# Changing an antibody Fv against a toxin from Aurantimonas sp. 22II-16-19i

Target toxin, possibly a single domain: MKIAWSDEKDAILKQQYGFGFDRVVVALSAERLLDERAHPNRVRYPHQYQWIVEIDGYAWVVPFVRRADGVFFKTMYPSRKATKHYLESRK

Starting Fv, with heavy (HC) and light (LC) chains each numbered sequentially: VH: EVQLVESGGGLVQPGGSLRLSCAASGYTSTILFIHWVRQAPGKGLEWVARVNDLINQTSYNQKFKGRFTLSVDNSKNTAYLQMNSLRAEDTAVYYCARNNPRWWGQGTLVTVSS VL: DIQMTQSPSSLSASVGDRVTITCRSSQSITGSDGRNYLHWYQQKPGKAPKLLIYTASRLQSGVPSRFSGSGSGTDFTLTISSLQPEDFATYFCSQSYSSPTTFGQGTKVEIK

Co-folded model of the target and the binder:
């Protein structure tokens, strides 16, 4: 499959987090996909989907759109809610 | 909800060939990681092959020595298992499964018999 | 290849019992990242396997909290804290540490 993203967005993410979309590709290749879902705001983002990915022990939300032969990553952000749900033991 | 549906199973003579299909459906369906796993009647699970379509890598259980070939058509959200030189011992239910495997189809039966 | 050995091969238990199933790998399946590449599956008659536990101890979404997993290295355990009638099934462990992926022979759990 082909993976693409905006180089401008990737540069912003690298400044903000110290890494960018290439870490999502690494995590996916290492089988660290935790979940797939439709974007929760379907009114504003009816054609976006989300991968929930583990990076360095934390859950990241990766919104994307499908293309004919791959995906285009829109952004990525860490999620405390997703980290609690997917990565922490229930008590 | 993502669903995986296997098809293409059936009765085939020893030495014959079959192509199995694994169609992914649902609004989030992508052929990112697909496994084929088989289960002979009354037996356990045996891994056959996997594709990581992210990096265009396929891996095979060497037990099958190149008789089986996995491929992906992303435009159809479908993975294929081409099985050649079939033997009676290949009789099994063949499952496709997604990710590690995390989500499984319902299986398709392959019977290899004279 | 990494062999996966389960114990017991079968068991009978009553509703409400605590059930423990073990899985042993022929070599360590703990990666240098500290991750245990050990997974547990449930299979009911005539159905496909269903993932219960991944990476030894993490519960798959939608799986009841009575299921738990533990272990590292070569020795792993699946525990059902209070057996329910719907838990009648065969349970498999698997490793994804090295190719080929391999499965344990299964543990059949029967409800008395």

All structures and outcomes here were computed, so each verdict reflects a prediction of the interface rather than an experiment.

## HC Leu32→Phe/Arg98→Met/Asn99→Lys

This mutant ranked lower than the starting design, the first template, and could not be placed reliably on the target. In CDR-H1, HC Leu32 had rested against target Met1 and Trp51. In CDR-H3, HC Arg98 had formed a salt bridge to target Glu36, which neutral methionine cannot do. Either loss may have mattered, as may the lysine.

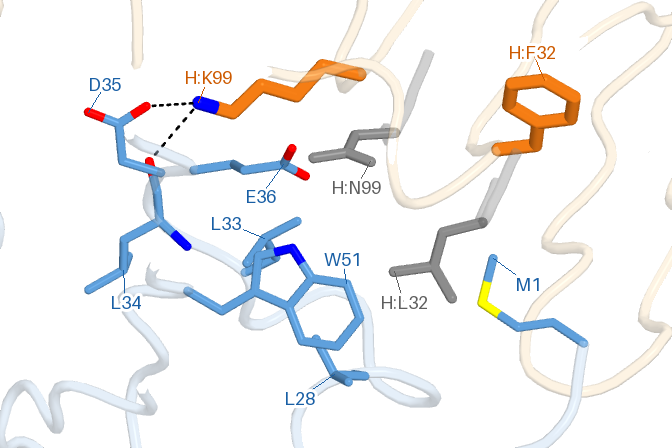
HC Leu32→Phe/Asn99→Lys near target Met1, Leu33, Glu36 and Trp51, with old side chains gray, new ones orange and target residues blue. These views use one predicted model apiece and draw its polar contacts as dashes; the discussion ignores those that don't recur across predictions.

## HC Tyr27→Ile/Leu32→Arg and LC Ser61→Arg

These changes were predicted to impair binding, and no dependable pose emerged. HC Tyr27 had lain against target Ala38 and Tyr49, while LC Ser61 only grazed target His85. Putting a charge into the hydrophobic site of HC Leu32 was a plausible cause, though not an isolated one.

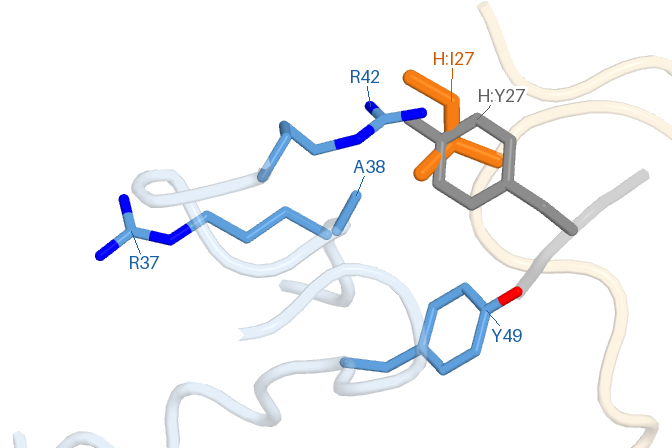
HC Tyr27→Ile with target Arg37, Ala38 and Tyr49.

## HC Tyr27→Leu/Leu54→Met

The double mutant ranked about level with the template. HC Leu27 kept contact with target Ala38 and Tyr49 and added Arg37, without the earlier backbone hydrogen bond, suggesting that an aromatic ring was dispensable. In CDR-H2, HC Met54 retained target Ile3 and Leu28 but gave up Met1, Val25 and Ser29.

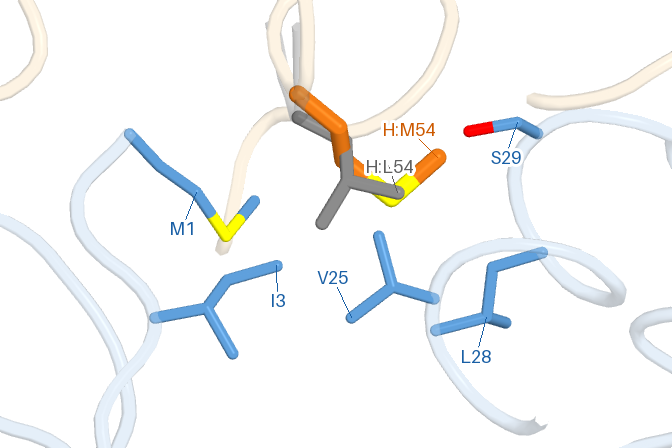
HC Leu54→Met with target Met1, Ile3, Val25, Leu28 and Ser29.

## HC Asn56→Val and LC Tyr37→Gly/Tyr54→Pro

Predicted binding was essentially unchanged. HC position 56 remained marginal, and LC Tyr37 had only brushed target Arg32. Proline removed the hydrogen bond from framework LC Tyr54 to the backbone of target Tyr86. That bond was perhaps expendable, or offset by new contacts such as HC Asn99 with target Glu36.

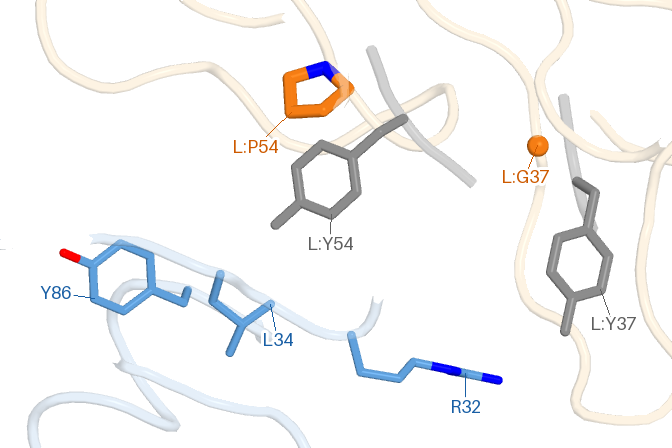
LC Tyr37→Gly/Tyr54→Pro with target Arg32, Leu34 and Tyr86.

## HC Asn52→Tyr and LC Asp33→Asn

This pair ranked lower and left the pose uncertain. Asparagine removed the charge that had paired LC Asp33, in CDR-L1, with target Arg32. The bulky tyrosine may also have crowded target Ser29, which HC Asn52 had just reached.

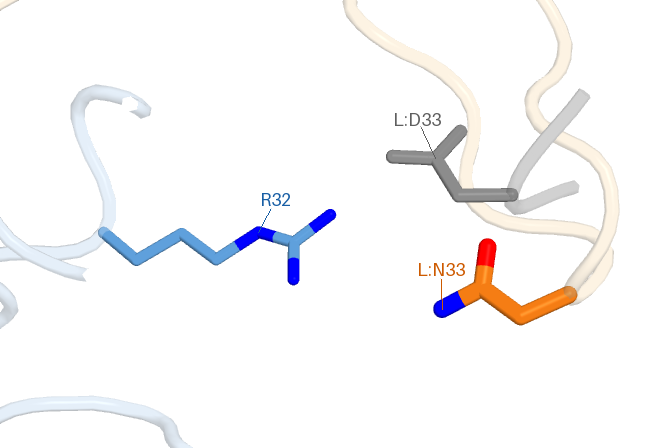
LC Asp33→Asn beside target Arg32, with the mutant laid onto the template's pose.

## HC Asn56→Thr/Arg98→Gln and LC Arg35→Asn

The model predicted impaired binding and found no trustworthy pose. Neutral amides replaced the salt-bridge partners of target Glu36 (HC Arg98) and Glu54 (LC Arg35). These losses seemed likelier causes than the change at peripheral HC position 56.

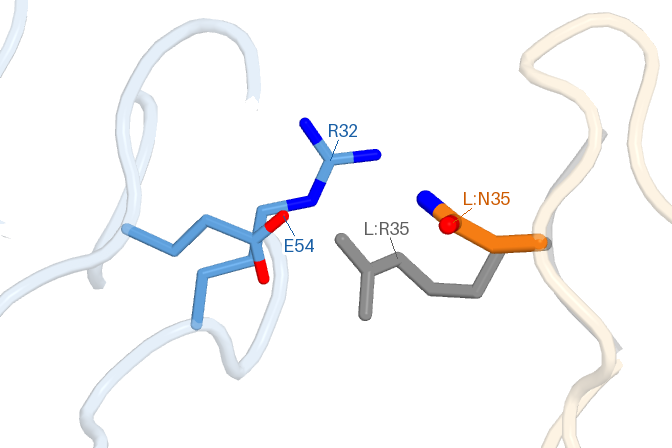
LC Arg35→Asn near target Arg32 and Glu54, with the mutant laid onto the template's pose.

## HC Ser29→Gly/Arg50→Tyr

The ranking hardly moved with these changes. HC Gly29 kept the backbone hydrogen bond to target Arg66, which needs no side chain, and added one to Glu36. HC Tyr50 replaced a salt bridge to target Glu31 with a hydrogen bond, so a neutral donor apparently sufficed.

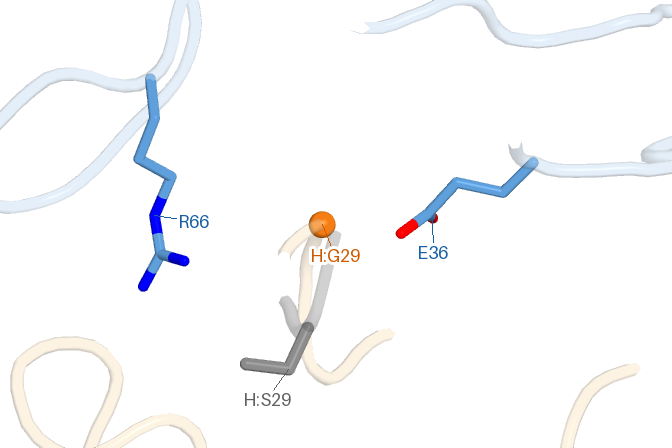
HC Ser29→Gly with target Glu36 and Arg66.

## HC Leu32→Ile and LC Arg35→Trp/Tyr54→Val

This combination ranked lower, with no reliable pose. Tryptophan could not reproduce the salt bridge from LC Arg35 to target Glu54, and isoleucine's earlier branch point may have fitted poorly against target Trp51. Losing LC Tyr54 had already been tolerated in another mutant.

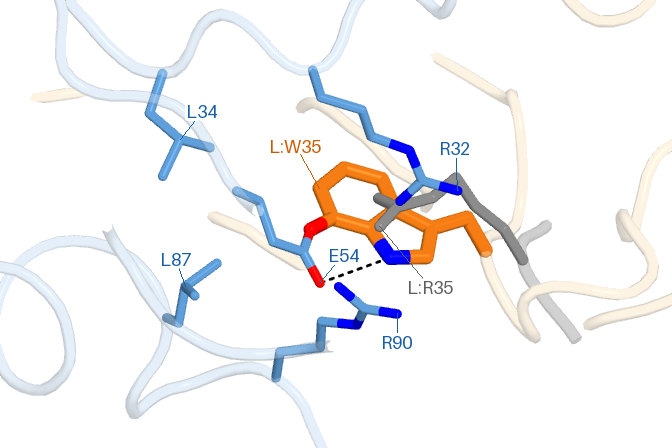
LC Arg35→Trp with target Arg32, Leu34, Glu54 and Leu87.

## HC Ser29→Arg and LC Ser61→Ala

These changes made little difference to predicted binding. HC Arg29 lay against target Arg66, trading a backbone hydrogen bond for contact between like charges. New contacts, including HC Trp103 with target Asp35, may have compensated. LC Ala61, like serine, only skimmed target His85.

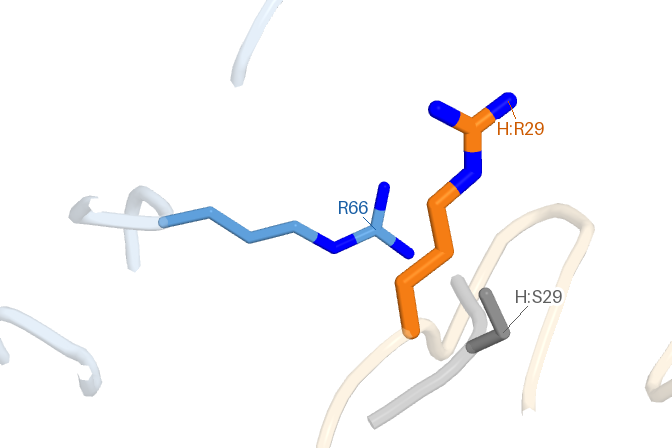
HC Ser29→Arg beside target Arg66.

## HC Thr30→Ile and LC Tyr37→Asp

This mutant was predicted to improve binding and became the template. HC Thr30 had leaned only on target Arg66, whereas isoleucine also reached Met1, Trp51 and Phe64. LC Asp37 made no lasting contact. Filling that hydrophobic patch was the likelier explanation, although the changes were not tested separately.

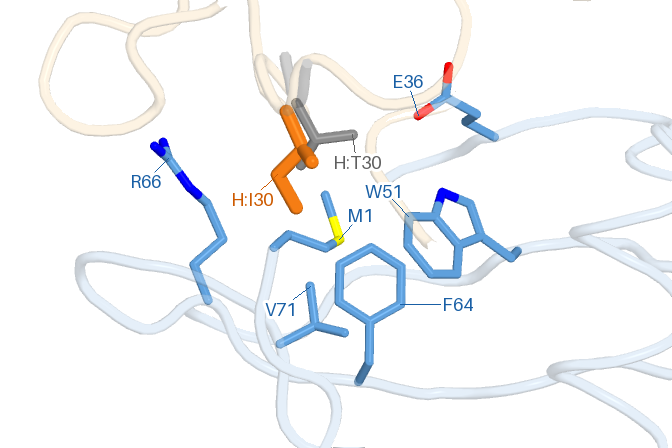
HC Thr30→Ile with target Met1, Trp51, Phe64 and Arg66.

## HC Tyr27→Ile/Phe33→Val and LC Tyr54→Phe

Together these ranked far higher and were carried forward as the new template. HC Ile27 kept contact with target Arg37, Ala38 and Tyr49, but lost the backbone hydrogen bond. The smaller HC Val33 released target Leu28 and Leu33 while retaining Glu31. Lacking a hydroxyl, LC Phe54 exchanged its bond to target Tyr86 for nonpolar contact with Leu34 and Leu87.

Hydrogen bonds also appeared from HC Asn52 to target Ser29 and from the HC Asn100 backbone to target Glu31, while the LC Asp33 salt bridge disappeared. The interface may have settled into a closer fit, but no single change could be credited.

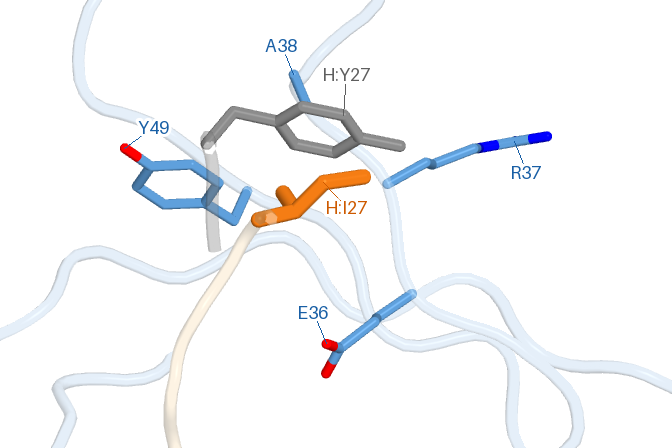
HC Tyr27→Ile with target Glu36, Arg37, Ala38 and Tyr49.

## HC Ile27→Tyr/Asn99→His/Asn100→Pro

These changes were predicted to impair binding greatly. The pose shifted, although HC Tyr27 and His99 kept their predecessors' partners. HC Pro100 lost the backbone hydrogen bond to target Glu31, and HC Ile30 left target Trp51. Proline, which restricts the backbone and lacks an amide hydrogen, may have distorted CDR-H3.

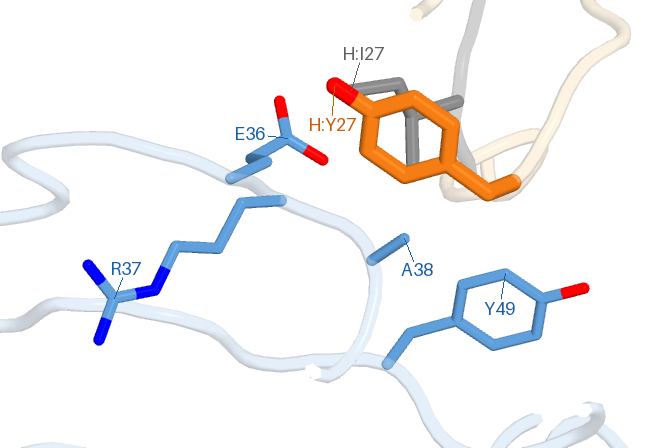
HC Ile27→Tyr with target Glu36, Arg37, Ala38 and Tyr49.

## HC Thr28→Ala/Ser29→Asn/Arg50→Pro

This mutant fell far lower in the ranking. HC Ala28 lost threonine's side-chain hydrogen bond to target Glu36, although it and HC Asn29 made backbone bonds. HC Arg50 had by now been barely in contact, so proline may instead have disturbed its strand. Farther away, LC Ser57 lost its bonds to target Ser89 and Arg90.

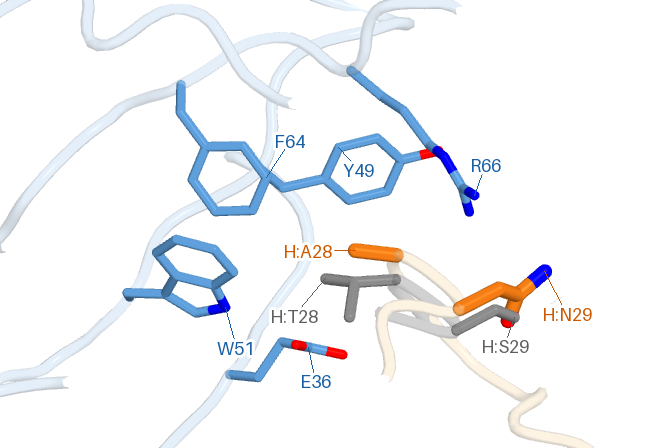
HC Thr28→Ala/Ser29→Asn with target Glu36, Tyr49, Phe64 and Arg66.

## HC Ile27→Ala/Asp53→Tyr/Asn99→Tyr

A large impairment of binding was predicted for this trio. HC Ala27 bonded to target Arg66 through its backbone but left Arg37, Ala38 and Tyr49, probably being too short to cover them. HC Tyr53 lost the backbone pairing with target Met1. Added contact between HC Tyr99 and target Leu33 apparently did not compensate.

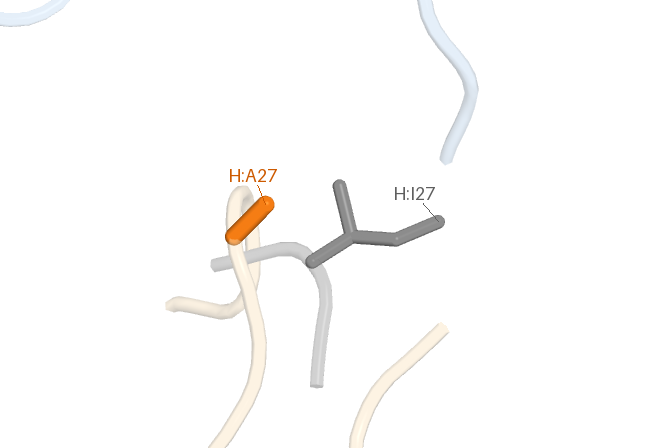
HC Ile27→Ala, with the template laid onto the new pose and no target residue close enough to draw.

## HC Ser29→His/Leu32→Asn/Arg98→Asn

The triple mutant ranked far lower than the template. Polar HC Asn32 only grazed target Met1 and Trp51, and HC Asn98 lost the salt bridge to target Glu36. HC position 29 remained marginal, so the other changes, both at positions altered in earlier lower-ranking mutants, were the likelier causes.

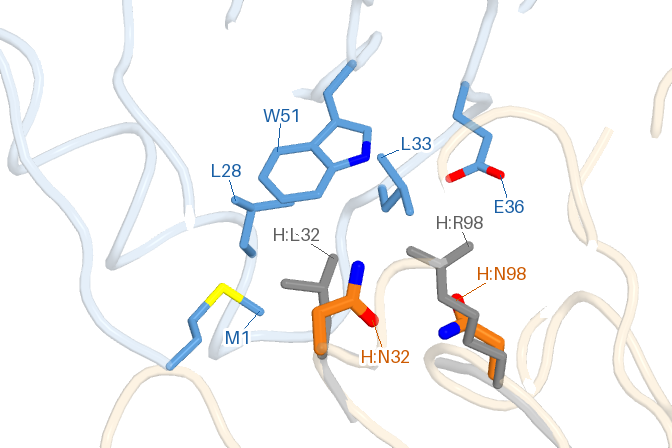
HC Leu32→Asn/Arg98→Asn with target Met1, Leu33, Glu36 and Trp51.

## HC Gly26→Tyr/Pro101→Leu and LC Arg35→Lys

These changes were predicted to improve binding and were kept. HC Tyr26 reached target Glu36 where glycine had made no stable contact. LC Lys35 preserved the salt bridge to target Glu54 and no longer pressed against Arg32, though the like charges remained close. HC position 101 stayed clear of the target, so any effect there was presumably indirect.

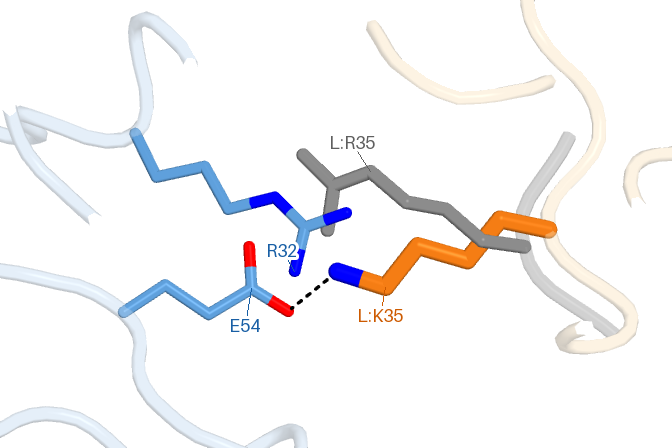
LC Arg35→Lys with target Arg32 and Glu54.

## What the predictions favor

The best design ranked far higher than the start and had a confidently predicted interface. It carried HC Gly26→Tyr/Tyr27→Ile/Thr30→Ile/Phe33→Val/Pro101→Leu and LC Arg35→Lys/Tyr37→Asp/Tyr54→Phe.

Final sequence: VH: EVQLVESGGGLVQPGGSLRLSCAASYITSIILVIHWVRQAPGKGLEWVARVNDLINQTSYNQKFKGRFTLSVDNSKNTAYLQMNSLRAEDTAVYYCARNNLRWWGQGTLVTVSS VL: DIQMTQSPSSLSASVGDRVTITCRSSQSITGSDGKNDLHWYQQKPGKAPKLLIFTASRLQSGVPSRFSGSGSGTDFTLTISSLQPEDFATYFCSQSYSSPTTFGQGTKVEIK

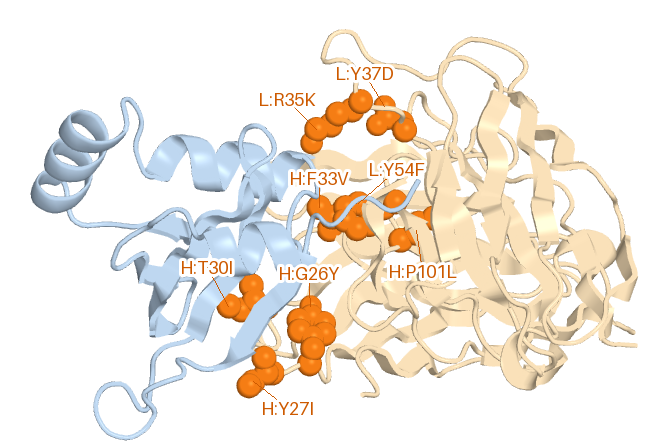
The final complex, with the target pale blue, the binder pale orange and side chains that differ from the start as orange spheres.

Since every mutant combined changes, the preferences at single positions are inferences. The predictions favor hydrophobic side chains on the target's nonpolar patches: HC Ile30 and Leu32 at Trp51 and neighboring Phe64, HC Ile27 at Ala38 and Tyr49, HC Leu54 at Ile3 and Leu28, and LC Phe54 at Leu34 and Leu87.

They also favor positive partners for the target's acids, with HC Arg98 at Glu36 and lysine or arginine at LC position 35 facing Glu54. HC Thr28 and Asn100 supplied hydrogen bonds to target Glu36 and Glu31, and CDR-L2 and nearby framework held the target's C-terminal tail, including through backbone pairing.

The changes to avoid are those seen only in lower-ranking mutants, notably replacing HC Leu32 or Asn99, neutralizing HC Arg98 or LC position 35, shrinking HC position 27 to alanine, and placing proline at HC position 50 or 100.